The binder covers a surface of short strands and loops on ribonuclease P protein component 4 from an unclassified Candidatus Micrarchaeota. Two arginines and a lysine lie beside a small hydrophobic patch and a loop with accessible backbone. The binder is an antibody Fv. All structures and binding outcomes here are computed rather than measured.

Target: MNAEEIARERIRKLLQMAREVLGKDEKLSKRYVELAKRIAMRHRIKLGNKLFCKKCGTIFVQGKTLRVRVSNKIPVYVCLACGAARKVGARATFK

Starting binder: VH: QITLKESGPTLVKPTQTLTLTCTVSGFSLTSYVVHWIRQPPGKALEWLGVIYRSGNTEYNAAFMSRLTITKDNSKNQVVLTMNNMDPVDTATYYCARESLSTSGFDYWGQGTLVTVSS VL: DIQMTQSPSSLSASVGDRVTITCKASQDVSKVLAWYQQKPGKAPKLLIYDATKRYTGVPDRFSGSGYGTDFTFTISSLQPEDIATYFCQQLNQIPLTFGQGTKLEIK

Backbone model:
């Protein structure tokens, strides 16, 4: 497994840990997101805007930290922690 | 002990502006979001809007033109302002807390009945 | 907007009976659905969140099931203090919307 594949797996694990701990320790959840962002930056991996709030670092979980509204037929992601809203593109960027 | 309490006028004339204050205790407005909801007599609850930890807001589009929600974190107060009141706006008004861990409104104020009539 | 429709609108049952109330969403709300109990003149109380999870302190005779558009709320053995109106709420999409309620009475 090359360095980029290892980094992607570490990012997936950290983001999953962020989701799992969210209801128990929000600060730790944000820490896991921040660590995942640092790994992604080091390895030039694009994460996109569908996984966590870029303004406050909150991991997105539909109905808990993420709600959707539709504005002029365009989906808008709303972070329920801070209220930051962003129109969402169709293309996923992280796999 | 976690509490929310709505206060303000109980009688408002048509066209006047309603201002209600939700005073919270036992939690910080920097850690939880607060919603406003109303219930017309004998009818279903209607969601009005939310103010987030940051002070950003989202409103129900049906009320957005005449609704403002603000807060003062240091005073533990969330304020609802609704312009151009009409008799159809007669309802019990609630503020409620949402927890990110439960995805529901876990604490509600007792509610205040606001009557809009001449 | 996502419309929430409850059935039945009212219900009469005896102490010890199993009571079932349904809630149907006009669009997929995933598991992001709550159930509330409201007694006359009082604010609602949260009973169930995430469609199936009991809120802290809620007796285990209260339960919820479902996913997507069809949801069920159950009281396994009705008690006298359960007289109230029950309603669902979807929290999946803005605006948040509530069911019209089911009034529960004891025979």
């Amino acid at each position: 497994m090359n360095a980029e594949e290892i980094a992607r797996e570490r990012i997936r694990k950290l983001l999953q840990m962020a989701r799992e701990v969210l209801g128990k320790d929000e600060k730790l959840s944000k820490r896991y997101v921040e660590l995942a962002k640092r790994i992604a930056m080091r390895h030039r991996i694009k994460l996109g805007n569908k996984l966590f709030c870029k303004k406050c670092g909150t991991i997105f979980v539909q109905g808990k930290t993420l709600r959707v509204r539709v504005s002029n037929k365009i989906p808008v992601y709303v972070c329920l922690a801070c209220g930051a809203a962003r129109k969402v593109g169709a293309r996923a960027t992280f796999k | 002990q976690i509490t929310l309490k709505e206060s303000g006028p109980t009688l408002v004339k048509p066209t006047q502006t309603l201002t209600l204050t939700c005073t919270v205790s036992g939690f910080s407005l920097t850690s939880y979001v607060v919603h406003w909801i109303r219930q017309p007599p004998g009818k279903a609850l209607e969601w009005l809007g939310v103010i987030y930890r940051s002070g950003n807001t989202e409103y129900n589009a049906a009320f957005m033109s005449r609704l403002t929600i603000t807060k003062d974190n240091s005073k533990n107060q969330v304020v609802l302002t609704m312009n151009n009141m009409d008799p159809v706006d007669t309802a019990t008004y609630y503020c409620a807390r949402e927890s990110l861990s439960t995805s529901g409104f876990d604490y509600w104020g007792q509610g205040t009945l606001v009557t809009v009539s001449s | 907007d996502i419309q929430m429709t409850q059935s039945p609108s009212s219900l009469s049952a005896s102490v010890g009976d199993r009571v079932t109330i349904t809630c149907k969403a006009s669009q997929d709300v995933s598991k992001v659905l709550a159930w509330y109990q409201q007694k006359p003149g009082k604010a609602p109380k949260l009973l169930i969140y995430d469609a199936t999870k009991r809120y802290t302190g809620v007796p285990d005779r209260f339960s919820g099931s479902g996913y997507g558009t069809d949801f069920t709320f159950t009281i396994s053995s009705l008690q006298p203090e359960d007289i109230a109106t029950y309603f669902c709420q979807q929290l999946n999409q803005i605006p948040l919307t509530f069911g019209q309620g089911t009034k529960l009475e004891i025979k």

Numbering runs sequentially along each chain, not by an antibody scheme. Binder residues are labelled heavy-chain or light-chain; all others belong to the target. Each candidate is made from and compared with the parent, the best design so far.

## Candidate 1

Heavy-chain N56 hydrogen-bonds to the C82 backbone and touches G83; light-chain I94 lies against R67, R69 and V78. In your opinion, does heavy-chain N56I + light-chain I94E push predicted affinity up or down?

Result: Down. The glutamate forms a salt bridge with R69 but leaves V78, and hydrogen bonds from heavy-chain positions 56 and 103 disappear. A branched hydrophobic residue may suit the loop around G83 poorly, though this pair cannot assign blame.

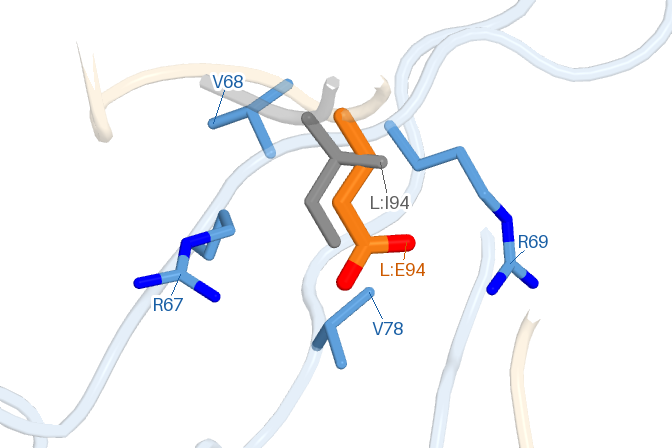
Light-chain I94E beside target R67, V68, R69 and V78, with the old side chain gray, the new one orange and target residues blue. Here and below, any dashes link polar atoms that lie close in one sampled model; the description keeps to bonds found in a majority of the models.

## Candidate 2

Heavy-chain Y52 covers V78, L80, C82 and G83, while light-chain I94 touches R67, R69 and V78. How does heavy-chain Y52F + light-chain I94E change predicted binding?

Result: It boosts predicted binding, and both swaps enter the parent. Phenylalanine keeps the ring's contacts. Glutamate trades V78 for a salt bridge with R69 and preserves a backbone hydrogen bond to V68. A less polar ring on the hydrophobic patch could help, as could the charge pairing, but neither is tested alone.

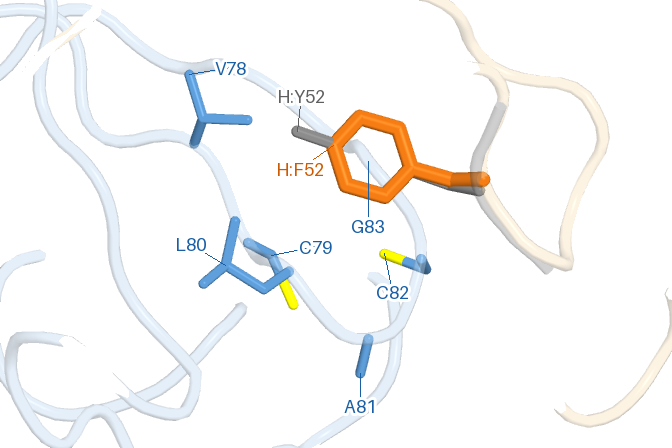
Heavy-chain Y52F against target V78 through G83.

## Candidate 3

Light-chain L91 hydrogen-bonds through its backbone to R67. Is light-chain L91D predicted to make a weaker binder?

Result: Yes, much weaker. Aspartate keeps that bond and adds a salt bridge to R67, but heavy-chain S103 loses its hydrogen bond to G63. R67 already pairs with heavy-chain E98, so another acid may not repay the cost of shedding its water.

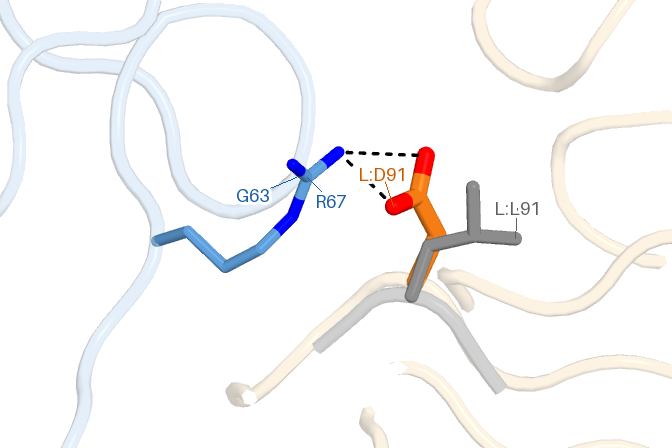
Light-chain L91D with target G63 and R67.

## Candidate 4

Heavy-chain E58 forms a salt bridge with R69 and touches V78; light-chain V32 rests on G63. True or false: heavy-chain E58Y + light-chain V32K changes predicted binding very little?

Result: False; predicted binding deteriorates sharply. The complex cannot be modelled reliably, so the new contacts are unknown. Removing an acid and adding a base plausibly works against this positively charged surface.

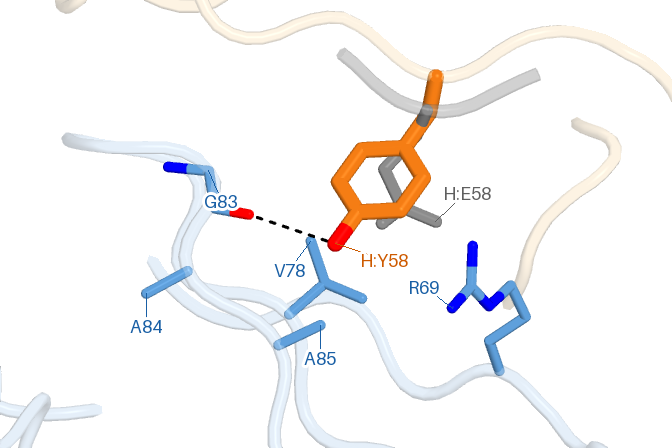
Heavy-chain E58Y near target R69, V78 and G83 through A85.

## Candidate 5

Heavy-chain R53 pairs with E26 and lies against A81, hydrogen-bonding to its backbone. Would you expect heavy-chain R53F to push modelled affinity up or down?

Result: Far down. Phenylalanine touches A81 and C82 but makes neither polar interaction, and heavy-chain S54 and L100 lose some packing. This edge of the site appears to need arginine's charge and hydrogen bonding more than hydrophobic bulk.

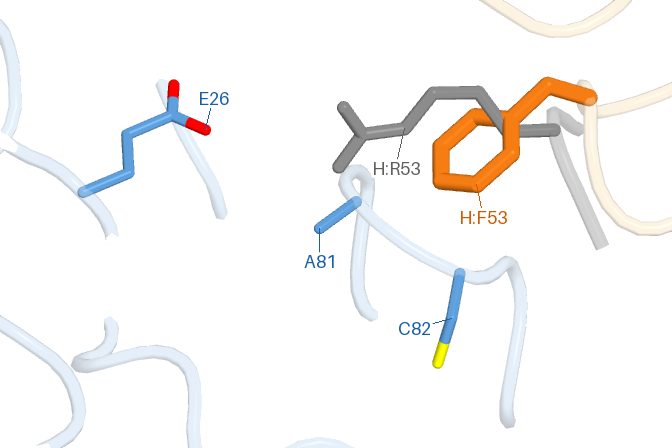
Heavy-chain R53F with target E26, A81 and C82.

## Candidate 6

Light-chain E94 touches R67, pairs with R69 and bonds backbone to backbone with V68. Briefly, what does light-chain E94Y do to predicted binding?

Result: It leaves predicted binding about as is, and the parent stays. Tyrosine keeps the backbone bond and lies against R67, R69 and V78, while heavy-chain L100 loses touch with A81. Added packing on V78 may offset the missing salt bridge.

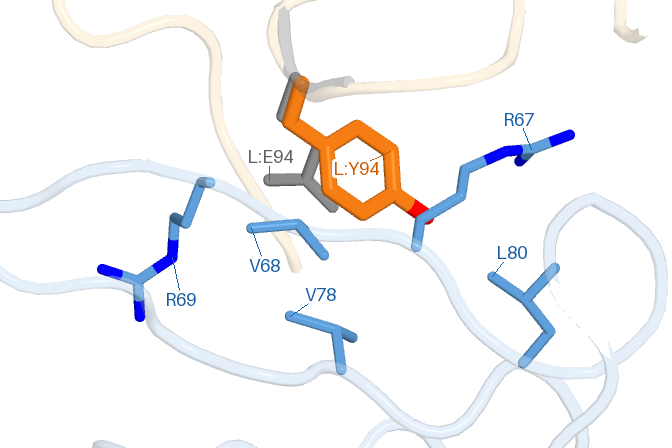
Light-chain E94Y among target R67, V68, R69, V78 and L80.

## Candidate 7

Heavy-chain S54 sits against C82 and hydrogen-bonds to its backbone. Does heavy-chain S54M weaken predicted binding?

Result: Yes, it does. Methionine still touches C82 but has no hydroxyl to bond with it, and heavy-chain N56 loses its bond to that backbone too. A small polar side chain probably fits this loop better.

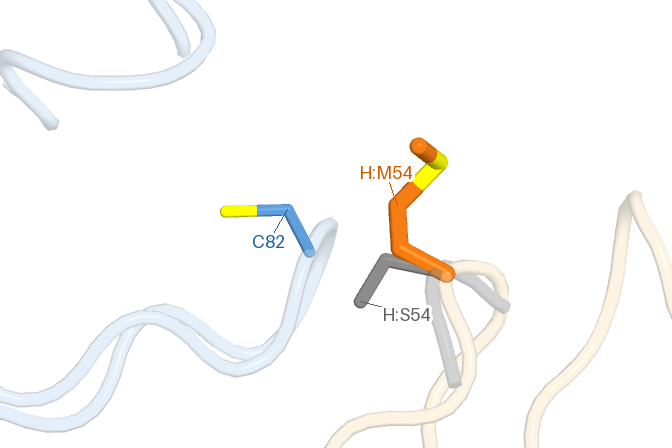
Heavy-chain S54M beside target C82.

## Candidate 8

Heavy-chain E58 reaches both V78 and its salt-bridge partner R69. True or false: compared with the parent, heavy-chain E58D hardly alters computed binding?

Result: False; computed binding deteriorates. Aspartate retains the salt bridge but, being one carbon shorter, no longer meets V78. Reach therefore seems to matter even when charge is preserved.

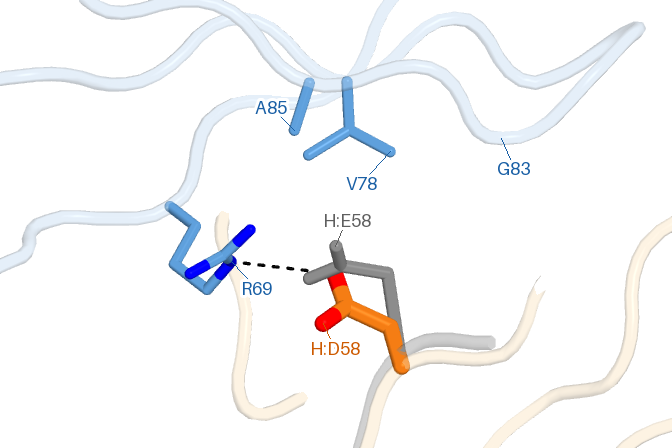
Heavy-chain E58D with target R69, V78, G83 and A85.

## Candidate 9

Heavy-chain S54 bonds to the C82 backbone, and heavy-chain L100 nestles against L80 and A81. Which way do you think heavy-chain S54Y + heavy-chain L100E moves predicted affinity?

Result: Steeply down. No trustworthy bound arrangement emerges to show contacts. Tyrosine may crowd the loop, and glutamate would bring charge to a hydrophobic patch; either could be responsible.

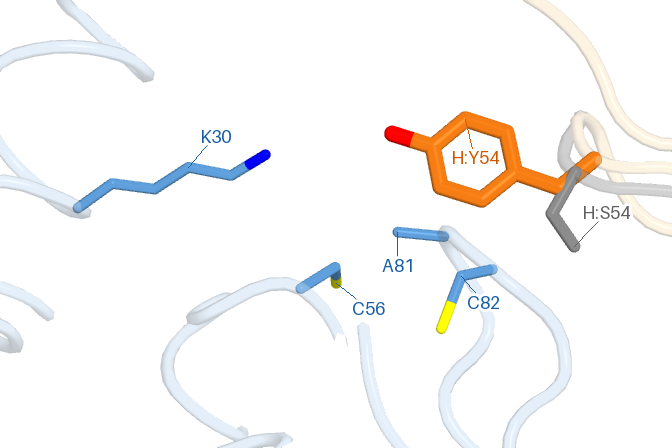
Heavy-chain S54Y near target K30, C56, A81 and C82.

## Candidate 10

Heavy-chain N56 touches G83 and hydrogen-bonds to the C82 backbone. In short, how does heavy-chain N56S affect modelled binding?

Result: Modelled binding stays about level, and the swap is not kept. Serine still meets G83 without the hydrogen bond, and heavy-chain L100 slips off A81. Both lost contacts appear dispensable.

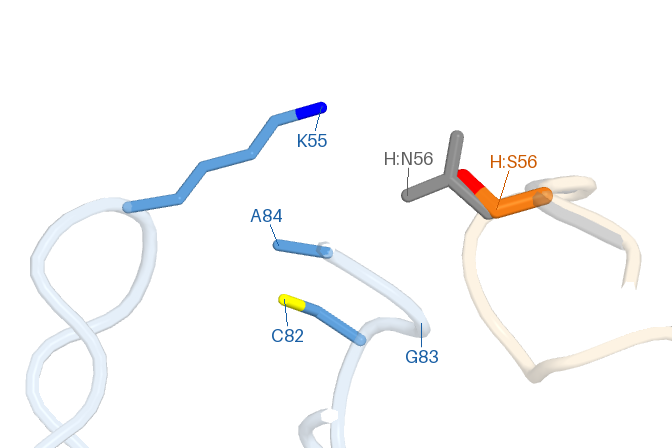
Heavy-chain N56S with target K55, C82, G83 and A84.

## Candidate 11

Heavy-chain F52 spans V78, L80, C82 and G83, and the backbone of light-chain L91 bonds to R67. Is heavy-chain F52G + light-chain L91H expected to give a weaker binder?

Result: Yes, far weaker in the prediction, with no dependable placement on the target. Glycine removes the ring covering the hydrophobic patch, a likely cost, although histidine near R67 may also contribute.

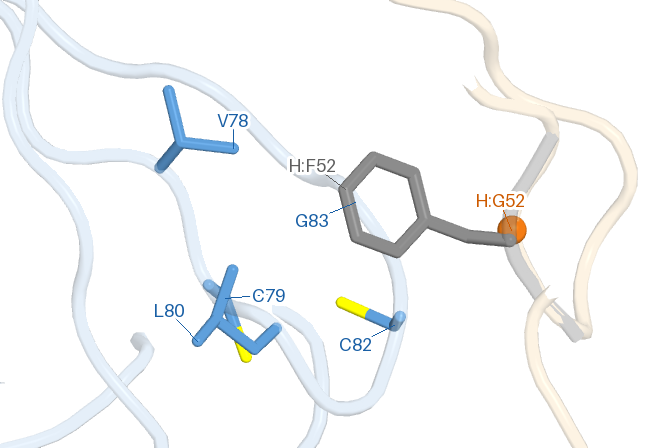
Heavy-chain F52G, laid onto the parent's pose, with target V78, C79, L80, C82 and G83.

## Candidate 12

Heavy-chain N56 and heavy-chain S103 hydrogen-bond to the backbones of C82 and G63, respectively. True or false: heavy-chain N56V + heavy-chain S103N makes little difference to predicted binding?

Result: False; predicted binding declines. Valine touches G83 without bonding to C82, while the new asparagine keeps the G63 bond and adds packing there. Since serine loses the C82 bond harmlessly, valine's branched, nonpolar side chain is a likelier cause, echoing isoleucine in candidate 1. Neither is tested alone, however.

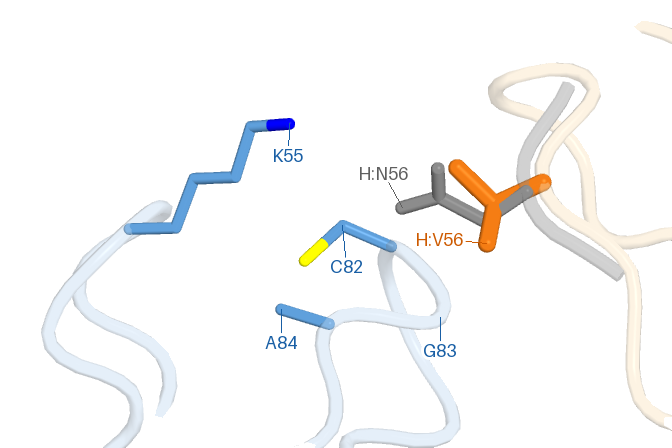
Heavy-chain N56V near target K55, C82, G83 and A84.

## Candidate 13

Heavy-chain N56 still bonds to C82 and rests on G83. What is your guess: does heavy-chain N56Q raise or lower computed affinity?

Result: Neither, it seems, so the parent stands. Glutamine keeps the G83 contact and gives up the hydrogen bond. Together with serine, it suggests that polar side chains of various lengths fit here.

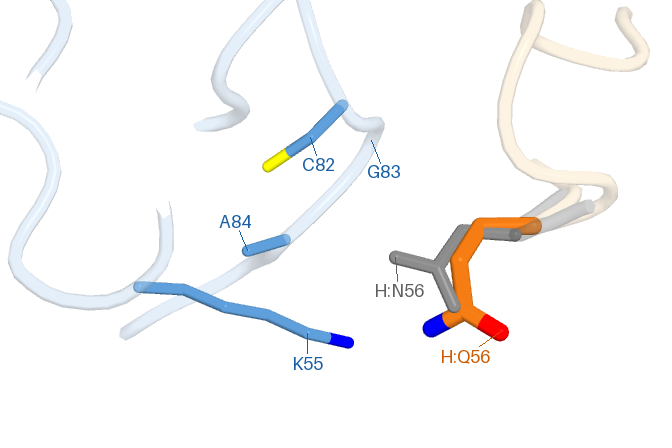
Heavy-chain N56Q beside target K55, C82, G83 and A84.

## Candidate 14

Heavy-chain S54 touches C82 and offers its hydroxyl to that residue's backbone. How does heavy-chain S54T change predicted binding?

Result: It boosts predicted binding, and the swap joins the parent. Threonine makes the same contacts, so these do not explain the gain. Its extra methyl group may help hold the hydroxyl in position.

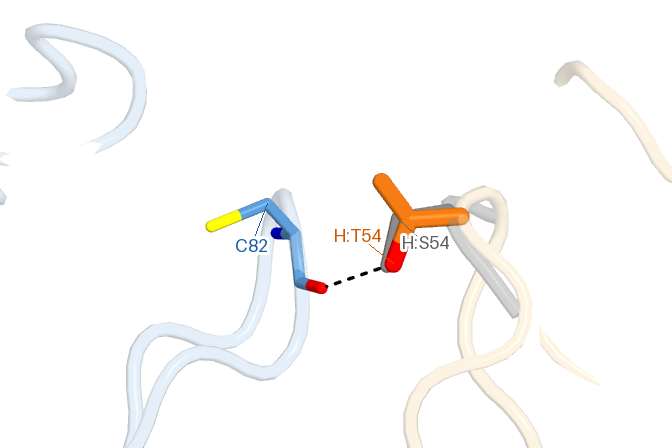
Heavy-chain S54T against target C82.

## Candidate 15

Heavy-chain E58 engages R69 and V78, and light-chain V32 touches G63. Does heavy-chain E58L + light-chain V32T make the modelled binding weaker?

Result: Yes, by a wide margin. Threonine keeps the G63 contact and leucine keeps V78, but R69 loses its salt bridges to both heavy-chain position 58 and light-chain E94. Light-chain K53 also comes near the similarly charged K64. Leaving R69 unpaired is probably the main cost, though the swaps are not separated.

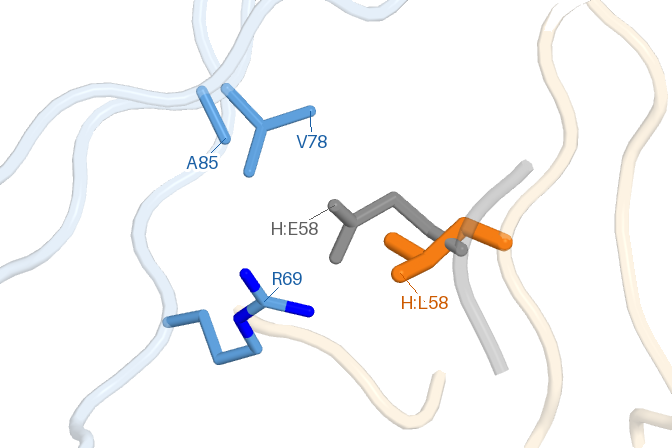
Heavy-chain E58L with target R69, V78 and A85.

## Candidate 16

Light-chain D50 forms a salt bridge with K64. True or false: light-chain D50E changes predicted binding very little?

Result: True, and the parent is retained. Glutamate preserves the salt bridge, while light-chain K53 draws close to K64. The flexible target lysine can probably accommodate either acid.

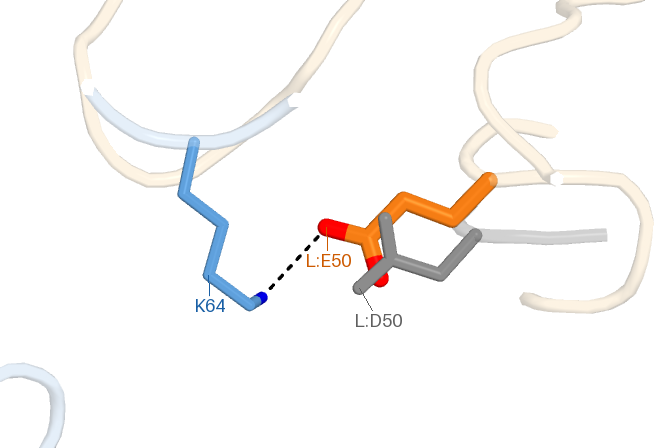
Light-chain D50E beside target K64.

## Candidate 17

Heavy-chain V33 only grazes L80. In your view, does heavy-chain V33M push predicted affinity up or down?

Result: Up, and the swap is kept. Methionine settles against L80, its longer side chain probably filling space that valine leaves open. The gain comes despite light-chain K53 approaching K64.

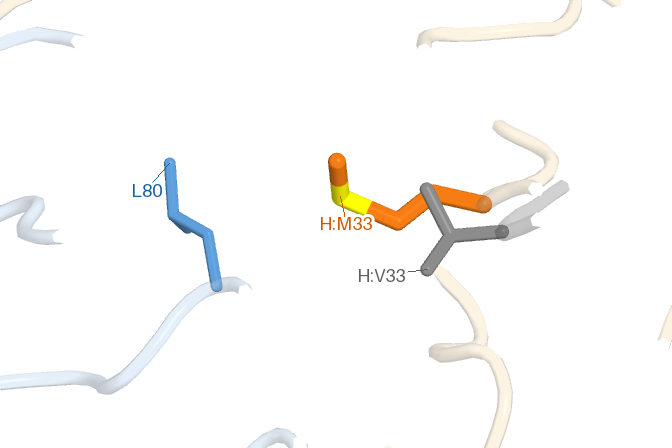
Heavy-chain V33M with target L80.

## What the predictions favor

The best design carries heavy-chain V33M + heavy-chain Y52F + heavy-chain S54T + light-chain I94E. It is predicted to bind far better than the start, and its interface is modelled with confidence.

Final binder: VH: QITLKESGPTLVKPTQTLTLTCTVSGFSLTSYMVHWIRQPPGKALEWLGVIFRTGNTEYNAAFMSRLTITKDNSKNQVVLTMNNMDPVDTATYYCARESLSTSGFDYWGQGTLVTVSS VL: DIQMTQSPSSLSASVGDRVTITCKASQDVSKVLAWYQQKPGKAPKLLIYDATKRYTGVPDRFSGSGYGTDFTFTISSLQPEDIATYFCQQLNQEPLTFGQGTKLEIK

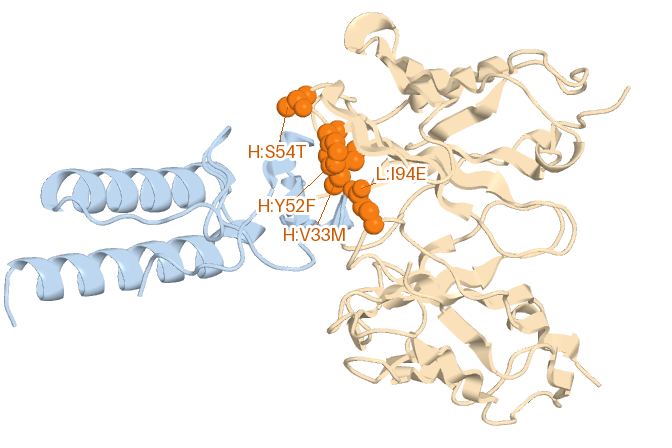
The whole final complex, with the target pale blue, the binder pale orange and side chains that differ from the start as orange spheres.

The predictions favor nonpolar cover over the patch around V78 and L80, supplied by heavy-chain M33, F52 and L100. Along the adjoining loop, they favor a small hydroxyl-bearing residue at heavy-chain 54, with threonine the best tried. Heavy-chain 56 accepts several polar side chains.

Around this core, the preferred charges complement the target's: heavy-chain R53 meets E26, heavy-chain E58 reaches both R69 and V78, and either acid at light-chain 50 meets K64. Heavy-chain E98 pairs with R67 but is never varied. Light-chain 94 holds V68 through its backbone and takes glutamate or tyrosine about equally well.

The predictions argue against replacing heavy-chain R53 with a hydrophobic ring, shortening heavy-chain E58, putting a bulky residue at heavy-chain 54, or adding aspartate at light-chain 91, even though it makes a salt bridge. Paired swaps also caution, less directly, against neutralizing heavy-chain E58, placing branched hydrophobic residues at heavy-chain 56, and stripping or charging the nonpolar cover.